# Reading a nanobody interface, side chain by side chain

Our target is a YdhG-like domain-containing protein from the Terrabacteria group: MATSNIDDYIAAQAESLQPVLQKIRQTIRAAAPDATEKISYGMPTFWQGTNLIHFAAFKNHIGIYPGGRAPAVFADRLKNYKTSKGTIQLPFDQPIDYQLISDIVVWRLAQQTTGGYSA

Our starting binder is this nanobody: QVQLVESGGGLVQAGGSLRLSCAASRRISDLYTMAWFRQAPGKEREFVAKIYLRFPLETYGDSVKGRFTISRDKGKNTVYLQMDSLKPEDTAVYYCAAASGPSYGDNEEDYDYWGQGTQVTVSS

Predicted structure:
Amino acid sequence: MATSNIDDYIAAQAESLQPVLQKIRQTIRAAAPDATEKISYGMPTFWQGTNLIHFAAFKNHIGIYPGGRAPAVFADRLKNYKTSKGTIQLPFDQPIDYQLISDIVVWRLAQQTTGGYSA
Amino acid sequence: QVQLVESGGGLVQAGGSLRLSCAASRRISDLYTMAWFRQAPGKEREFVAKIYLRFPLETYGDSVKGRFTISRDKGKNTVYLQMDSLKPEDTAVYYCAAASGPSYGDNEEDYDYWGQGTQVTVSS
């Protein structure tokens, strides 16, 4: 799918998912008000100096891609979610935890401002 | 509304150590960030250290990096500043600050709540 922006990506999803995807987008935008939106890897992406976070809709979950260290940093809050390196799955059979998404974005940005180092 | 109370200040010889505490009147899990600032006589308030309360990240001002450590007690509403290798230039009133939203900068205006301060005096 060659969507060019997040609006077109969301409009292509099932009507029932569009409000959730818009709320995820708004949550990320509020946490990262200087980030720009784009499509990367076929997914909604927020960029601020680097790719900050991606998200996408799948059949039974939302995929969140905040970078490879996030699952370890947030492990206590992710114990009931499926995770892998750089990936968090938020299943539709549970309410979406928008505060978790917000905290992950803030953590990503705070890492940039505190060190600029890629440790 | 959050009240912050600092303690642990005092007089110490250069090269010594002190540990400051900041007790919050409510659970610190309801806050996003807590920080220490300091103000020496005739100077502006200076950022010392910051701790994020929703994930493990701490930052330090350049003048204290490697000598000071900010930490928190997971079971209590308290943040600490361990100050090692103290210098006379560290003499100041130390203030605890807190914010309910994220703070990416090291500025006074990023914080919503402030304590009254505790005096630290480092003699040469």

Numbering runs sequentially along each chain, with no antibody scheme. Every structure and every effect on binding here comes from computation rather than experiment.

The site is mostly helical. From the binder's CDR2, F55 lies against target F74, V106 and W107, R54 forms a salt bridge with target D103, and P56 meets target V73. Binder Y52 and L57 rest on target A110, and binder T59 on target T114. From CDR1, Y32 hydrogen-bonds to target D103 and touches target V106. From CDR3, P102 also touches V106, while Y104 covers target V106 and L109 and hydrogen-bonds to the backbone of target A31.

Each design makes substitutions in the template, meaning the best binder so far, and is compared with it.

## 1. L31F+G105K+E108P

We begin with L31F+G105K+E108P on the binder, and predicted affinity increases. Position 31 is in CDR1, the others are in CDR3, and none holds a steady target contact before or after. Elsewhere, binder F55 gains contact with target D103. Replacing a glycine and adding a proline may stiffen CDR3, but we cannot assign the credit. This becomes the template.

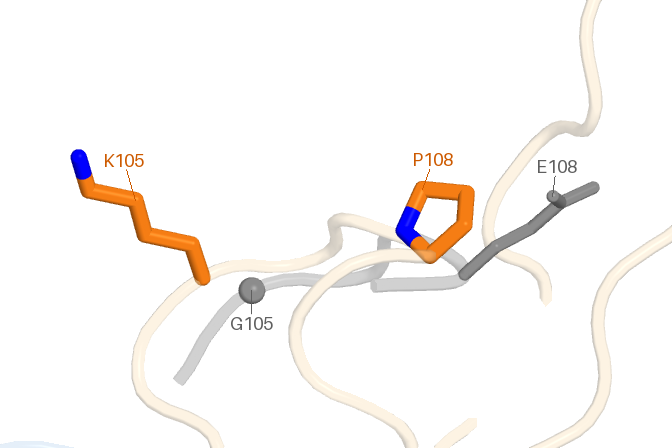
G105K and E108P, with no target residue near enough to draw; in the close-ups, old side chains are gray, new ones orange and target residues blue. These views use one predicted model apiece and draw its polar contacts as dashes; some don't hold up in repeat predictions, and the text doesn't count them.

## 2. F55M+L57R

So, F55M+L57R versus the template: the variant is predicted to bind far more weakly. In the template, F55 spans target F74, D103, V106 and W107, and L57 covers target A110. The variant cannot be placed reliably. Trading a flat ring for a flexible chain, while bringing charge to a nonpolar patch, probably suits this surface poorly.

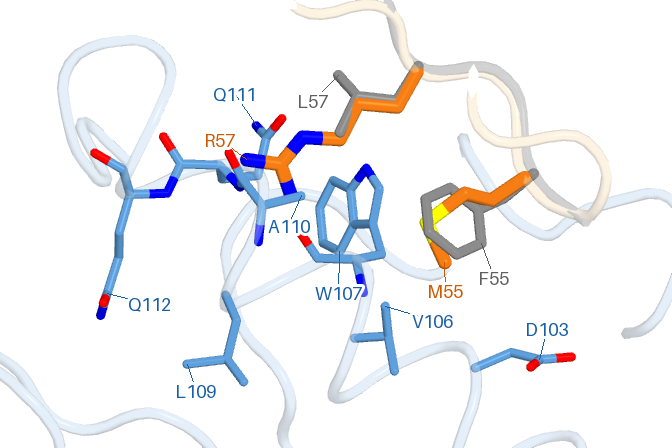
F55M and L57R laid onto the template's pose, near target D103, V106, W107 and A110.

## 3. A99Q+S100D+D106T

With A99Q+S100D+D106T, the binder is expected to hold the target about as tightly. These CDR3 positions make no steady contact in either form, yet the pose shifts. Binder Y104 gives up the target's A31 backbone, gaining a hydrogen bond to target Q48 and contact with A110, while binder P102 leaves target V106. Gains and losses may cancel. The template stays.

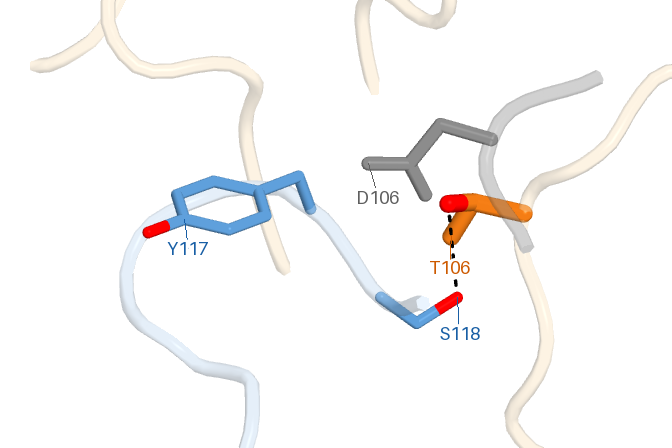
D106T, with target Y117 and S118.

## 4. Y52D+R54N

We evaluate Y52D+R54N, and it badly hurts predicted binding, leaving no dependable pose. In the template, Y52 covers target A110. R54 pairs with target D103, leans on target Q99 and hydrogen-bonds through its backbone to target R77, despite their like charges. Asparagine cannot form that salt bridge, and aspartate is a poor partner for alanine's methyl group; either could matter.

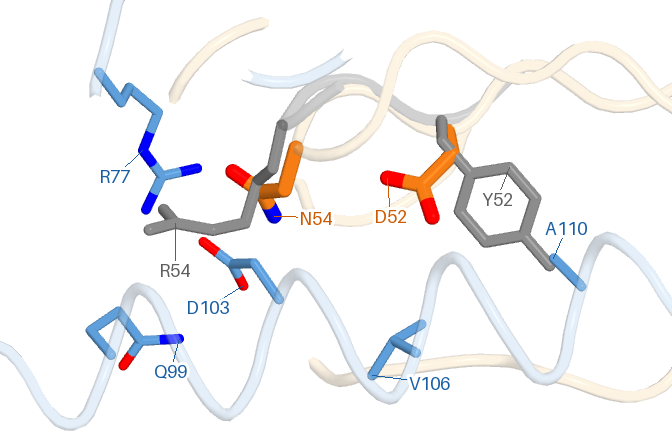
R54N and Y52D laid onto the template's pose, near target R77, Q99, D103 and A110.

## 5. R54M+P56I+Y104W

Next comes R54M+P56I+Y104W, and predicted affinity falls sharply. The binding geometry is uncertain, so we reason from the old contacts. Methionine lacks the charge that meets target D103, isoleucine releases the backbone constraint of proline beside target V73, and tryptophan lacks the hydroxyl that can reach the target's A31 backbone.

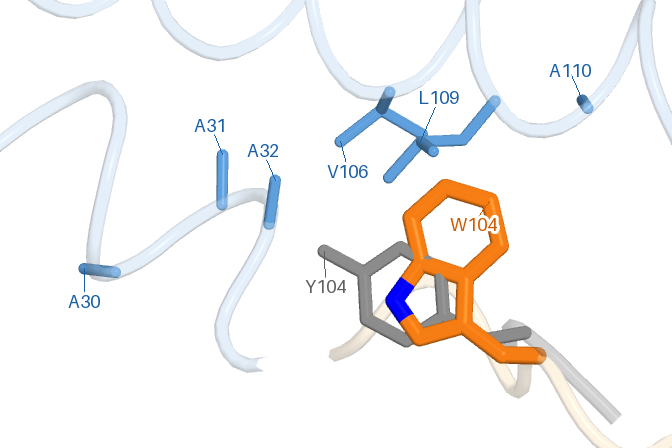
Y104W, with target A31, V106 and L109.

## 6. Y32H+L57S+Y104V

How does Y32H+L57S+Y104V compare? It is predicted to bind much more weakly, and no trustworthy pose emerges. All three side chains shrink. The template's tyrosines combine hydrogen bonds, to target D103 and A31, with coverage of target V106, while L57 covers target A110. The smaller replacements probably leave that helix face exposed.

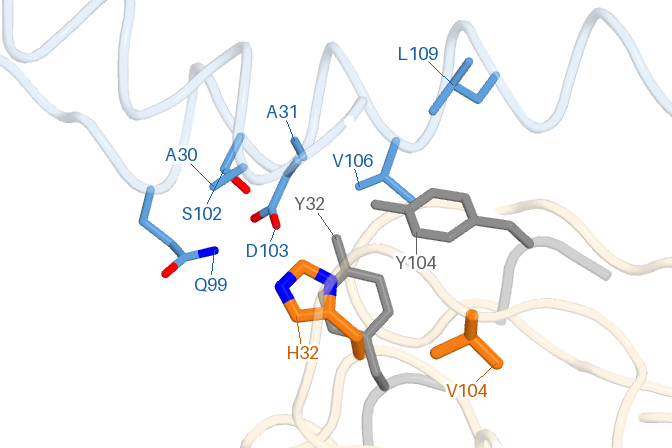
Y104V and Y32H, with target A31, D103, V106 and L109.

## 7. P56Y+T59Y+Y104M

With P56Y+T59Y+Y104M, the modelled binder holds the target far less tightly, in a shifted pose. Binder position 56 leaves target V73 and only grazes A119, and position 59 moves from target T114 to T113. Binder M104 touches target L109 and A110, but loses V106 and the hydrogen bond to A31. Extra bulk in CDR2 may displace the binder, though the lost tyrosine could matter as much.

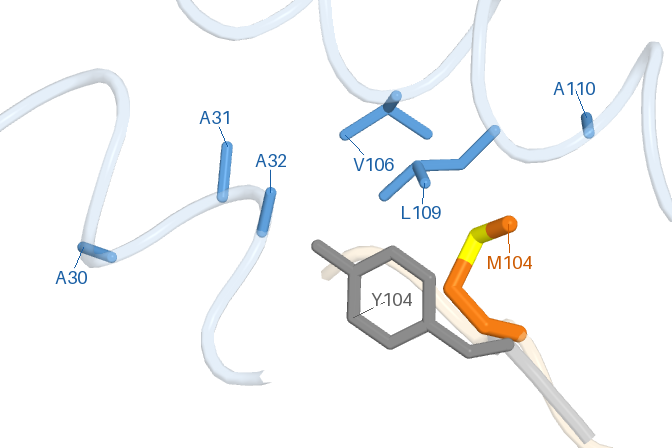
Y104M, with target A31, V106, L109 and A110.

## 8. T33A+D106T

Evaluating T33A+D106T, we find that it neither helps nor hurts predicted binding appreciably. Neither position, in CDR1 or CDR3, steadily touches the target. The shift from design 3 returns: binder Y104 swaps target A31 for Q48 and A110, and binder P102 leaves target V106. The shared D106T is the likely cause. We keep the template.

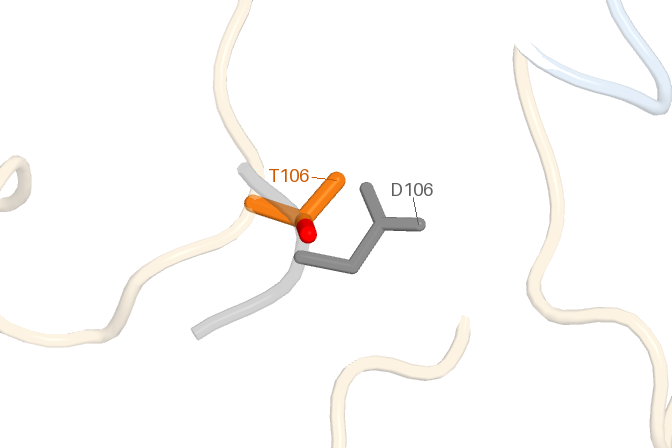
D106T, with no target residue near enough to draw.

## 9. Y32S+F55L

For Y32S+F55L, computed affinity drops steeply, and the complex has no reliable arrangement. Both original rings touch target D103 or V106, and F55 also reaches target F74 and W107. Serine keeps a hydroxyl but is probably too short to reach D103. Leucine stays hydrophobic but offers the target's aromatics no flat face.

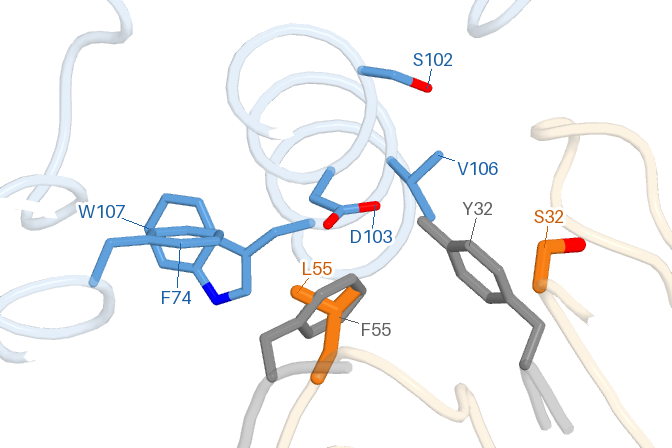
F55L and Y32S, with target F74, D103, V106 and W107.

## 10. Y52F+F55K+E58V

Now Y52F+F55K+E58V against the template: predicted binding is far weaker, with the pose unresolved. Y52F keeps the ring that meets target A110, and binder E58 has no steady contact to lose. That makes F55K the main suspect, since it puts a charge where target F74, V106 and W107 met a nonpolar ring, but it is not isolated.

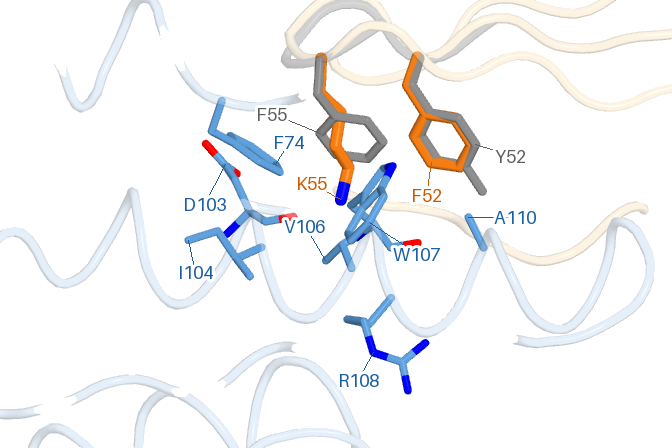
F55K and Y52F laid onto the template's pose, near target F74, V106, W107 and A110.

## 11. Y32L+T59L

With Y32L+T59L, the binder is predicted to bind less tightly. Binder L32 still touches target V106 but cannot hydrogen-bond to D103. Binder L59 leaves target T114 and only brushes A110. The pose shifts, and binder P102 loses target V106. Nonpolar contact alone seems not to replace what these hydroxyl-bearing residues provide.

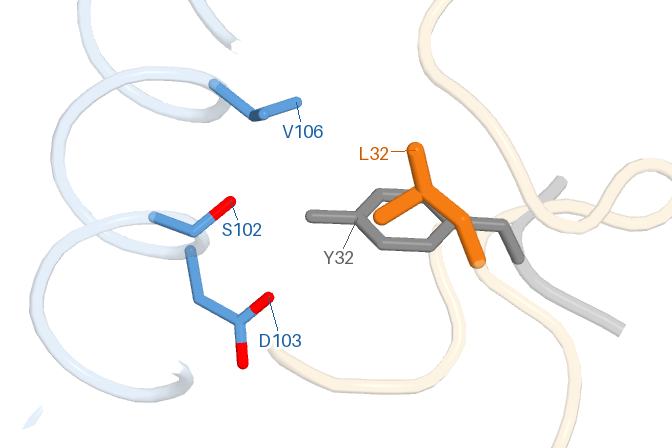
Y32L, with target S102, D103 and V106.

## 12. R54K+F55L+P56V

We test R54K+F55L+P56V, and it severely hurts modelled binding; no credible pose remains. These CDR2 substitutions look mild. But lysine lacks arginine's broad guanidinium group for target D103, leucine lacks a ring for target F74 and W107, and valine frees the backbone beside target V73. The loop may need its exact shape as well as its charge and hydrophobicity.

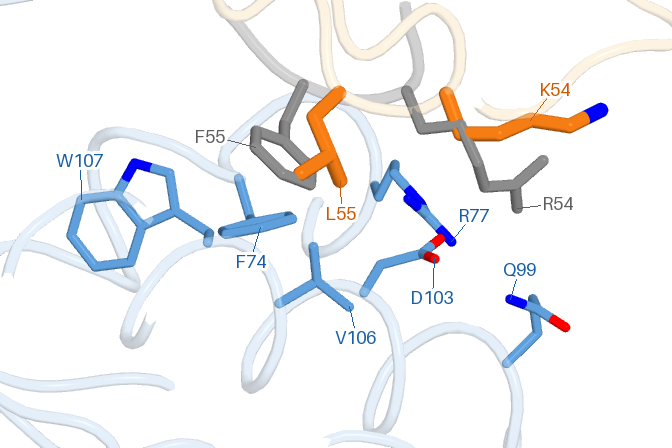
F55L and R54K, with target F74, R77, D103 and W107.

## 13. R54Y+P56W+T59Y

Put R54Y+P56W+T59Y on the binder, and predicted affinity decreases greatly. The positive charge facing target D103 disappears, and large rings replace the compact residues against target V73 and T114. Crowding is plausible, although the pose is too uncertain to show it.

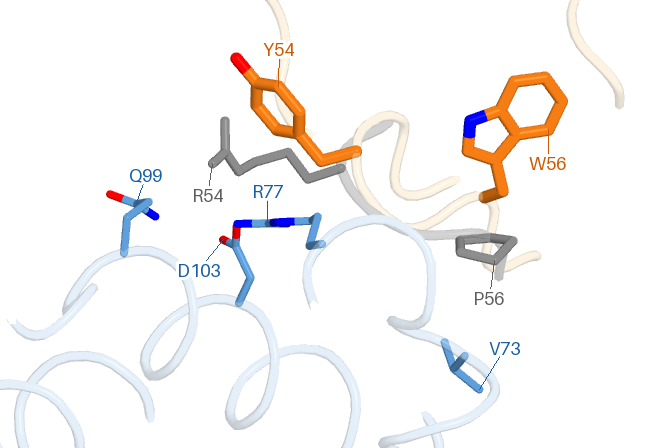
R54Y and P56W laid onto the template's pose, near target V73, R77, Q99 and D103.

## 14. Y32L+E58Q

So, Y32L+E58Q versus the template: the variant is expected to bind far more weakly. Again binder L32 keeps target V106 and loses the hydrogen bond to D103. The pose shifts, moving binder P102 from target V106 to A31. Binder position 58 has no steady contact either way, so the contacts do not explain why this loss exceeds that of design 11.

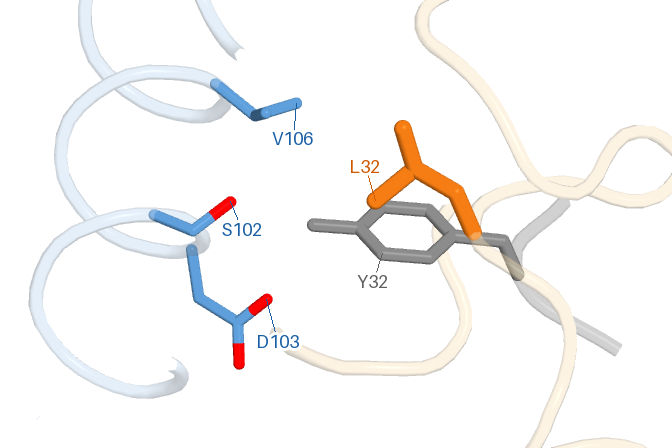
Y32L, with target S102, D103 and V106.

## 15. L53F+D106T

With L53F+D106T, the binder is predicted to hold the target more tightly. Neither position makes a steady contact. We see the familiar shift: binder Y104 trades target A31 for Q48 and A110, and binder P102 leaves target V106. That shift brought no net gain in designs 3 and 8, so F53 may help by supporting CDR2, though it is never tested alone. Both substitutions enter the template.

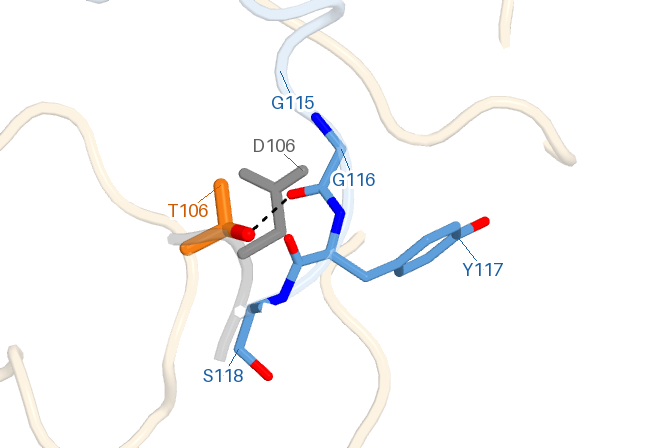
D106T, with target G115, G116, Y117 and S118.

## 16. T33A+A99Q+Y111F

We evaluate T33A+A99Q+Y111F, and it helps predicted binding. These CDR1 and CDR3 positions have no steady target contact before or after, but binder Y104 gains a hydrogen bond to target D34. T33A and A99Q each appeared earlier in neutral combinations, so the benefit could come from Y111F, the pairing or the new background. All three are carried forward.

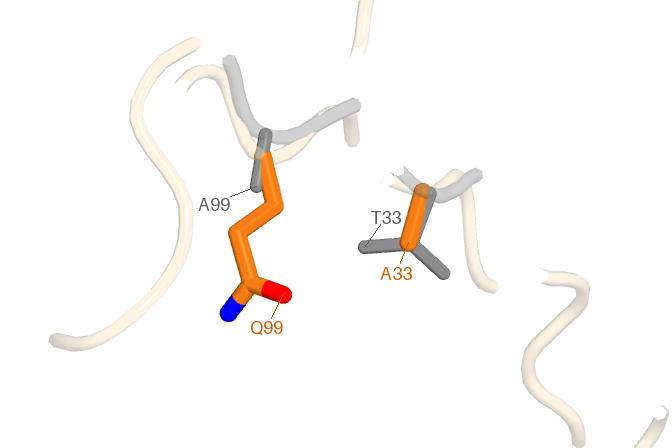
T33A and A99Q, with no target residue near enough to draw.

## 17. Y32M+Y52M

With variant Y32M+Y52M, computed affinity falls far below the template's. Binder M32 keeps target V106 but loses the hydrogen bond to D103, and binder M52 leaves target A110, only skimming V106. As the pose shifts, binder P102 meets target A31 and binder Y104 loses its bond to target D34. The rigid rings probably help position the whole binder.

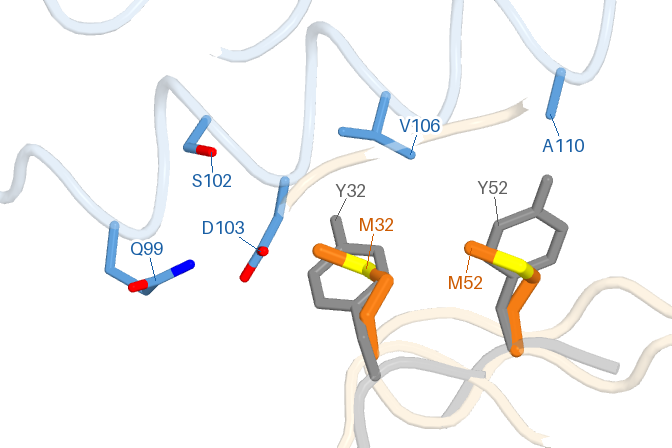
Y32M and Y52M, with target D103, V106 and A110.

## 18. Y52D+T59I+Y104S

And Y52D+T59I+Y104S versus the template? It is predicted to bind much more weakly, with no convincing pose. The template's Y104 hydrogen-bonds to target D34 and Q48 while lying along L109, A110 and T113, a span serine is unlikely to cover. Binder position 52 also puts charge near target A110, and position 59 loses its hydroxyl beside target T114.

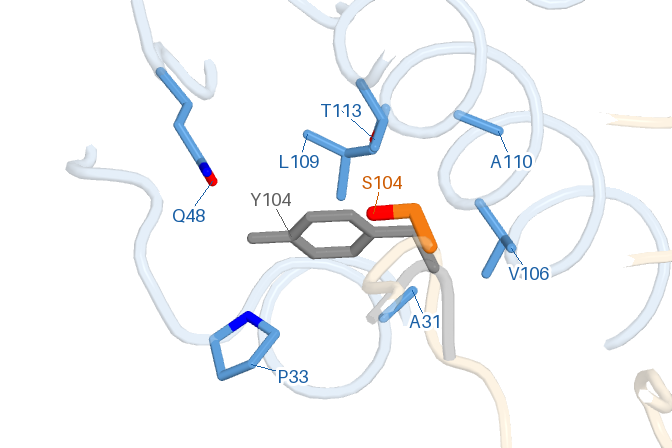
Y104S, with target Q48, L109, A110 and T113.

## What this target wants

The best binder is design 16, predicted to bind far better than the start, with a confidently modelled interface: QVQLVESGGGLVQAGGSLRLSCAASRRISDFYAMAWFRQAPGKEREFVAKIYFRFPLETYGDSVKGRFTISRDKGKNTVYLQMDSLKPEDTAVYYCAAQSGPSYKTNPEDFDYWGQGTQVTVSS

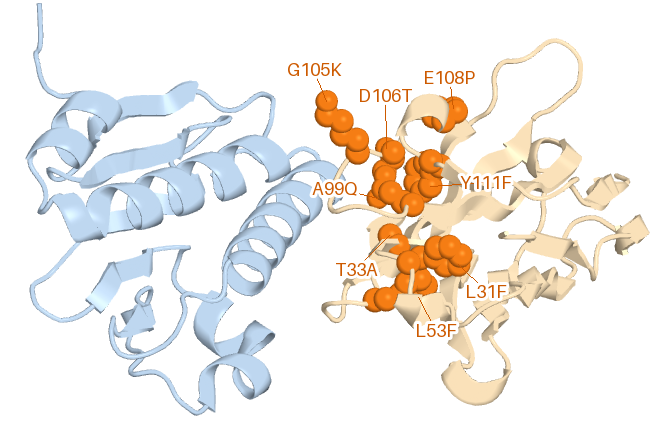
The whole final complex, target pale blue and binder pale orange, with side chains that differ from the start as orange spheres.

It carries L31F+T33A+L53F+A99Q+G105K+D106T+E108P+Y111F, all at positions without steady target contact at the start. In this final model, binder K105 forms a salt bridge with target D34, and framework K65 hydrogen-bonds to the backbone of target T114. Binder R54 still touches target D103, but without the salt bridge.

The predictions favor aromatic coverage of the target's helical face: binder F55 against target F74, V106 and W107, and binder Y52 with the nonpolar L57 over target A110. They favor tyrosines at binder positions 32 and 104, whose rings cover nonpolar surface while their hydroxyls can reach target D103, and D34 and Q48, respectively. They also favor keeping the binder's long, polar R54 near target R77, Q99 and D103, and its compact P56 and T59.

They disfavor shrinking those rings, putting charge on the nonpolar patch, or adding bulk at binder positions 56 and 59. Because substitutions come in groups, each individual preference is an inference. Still, every design that alters an existing contact residue loses predicted affinity, so the predictions favor preserving that core and varying the loop positions around it.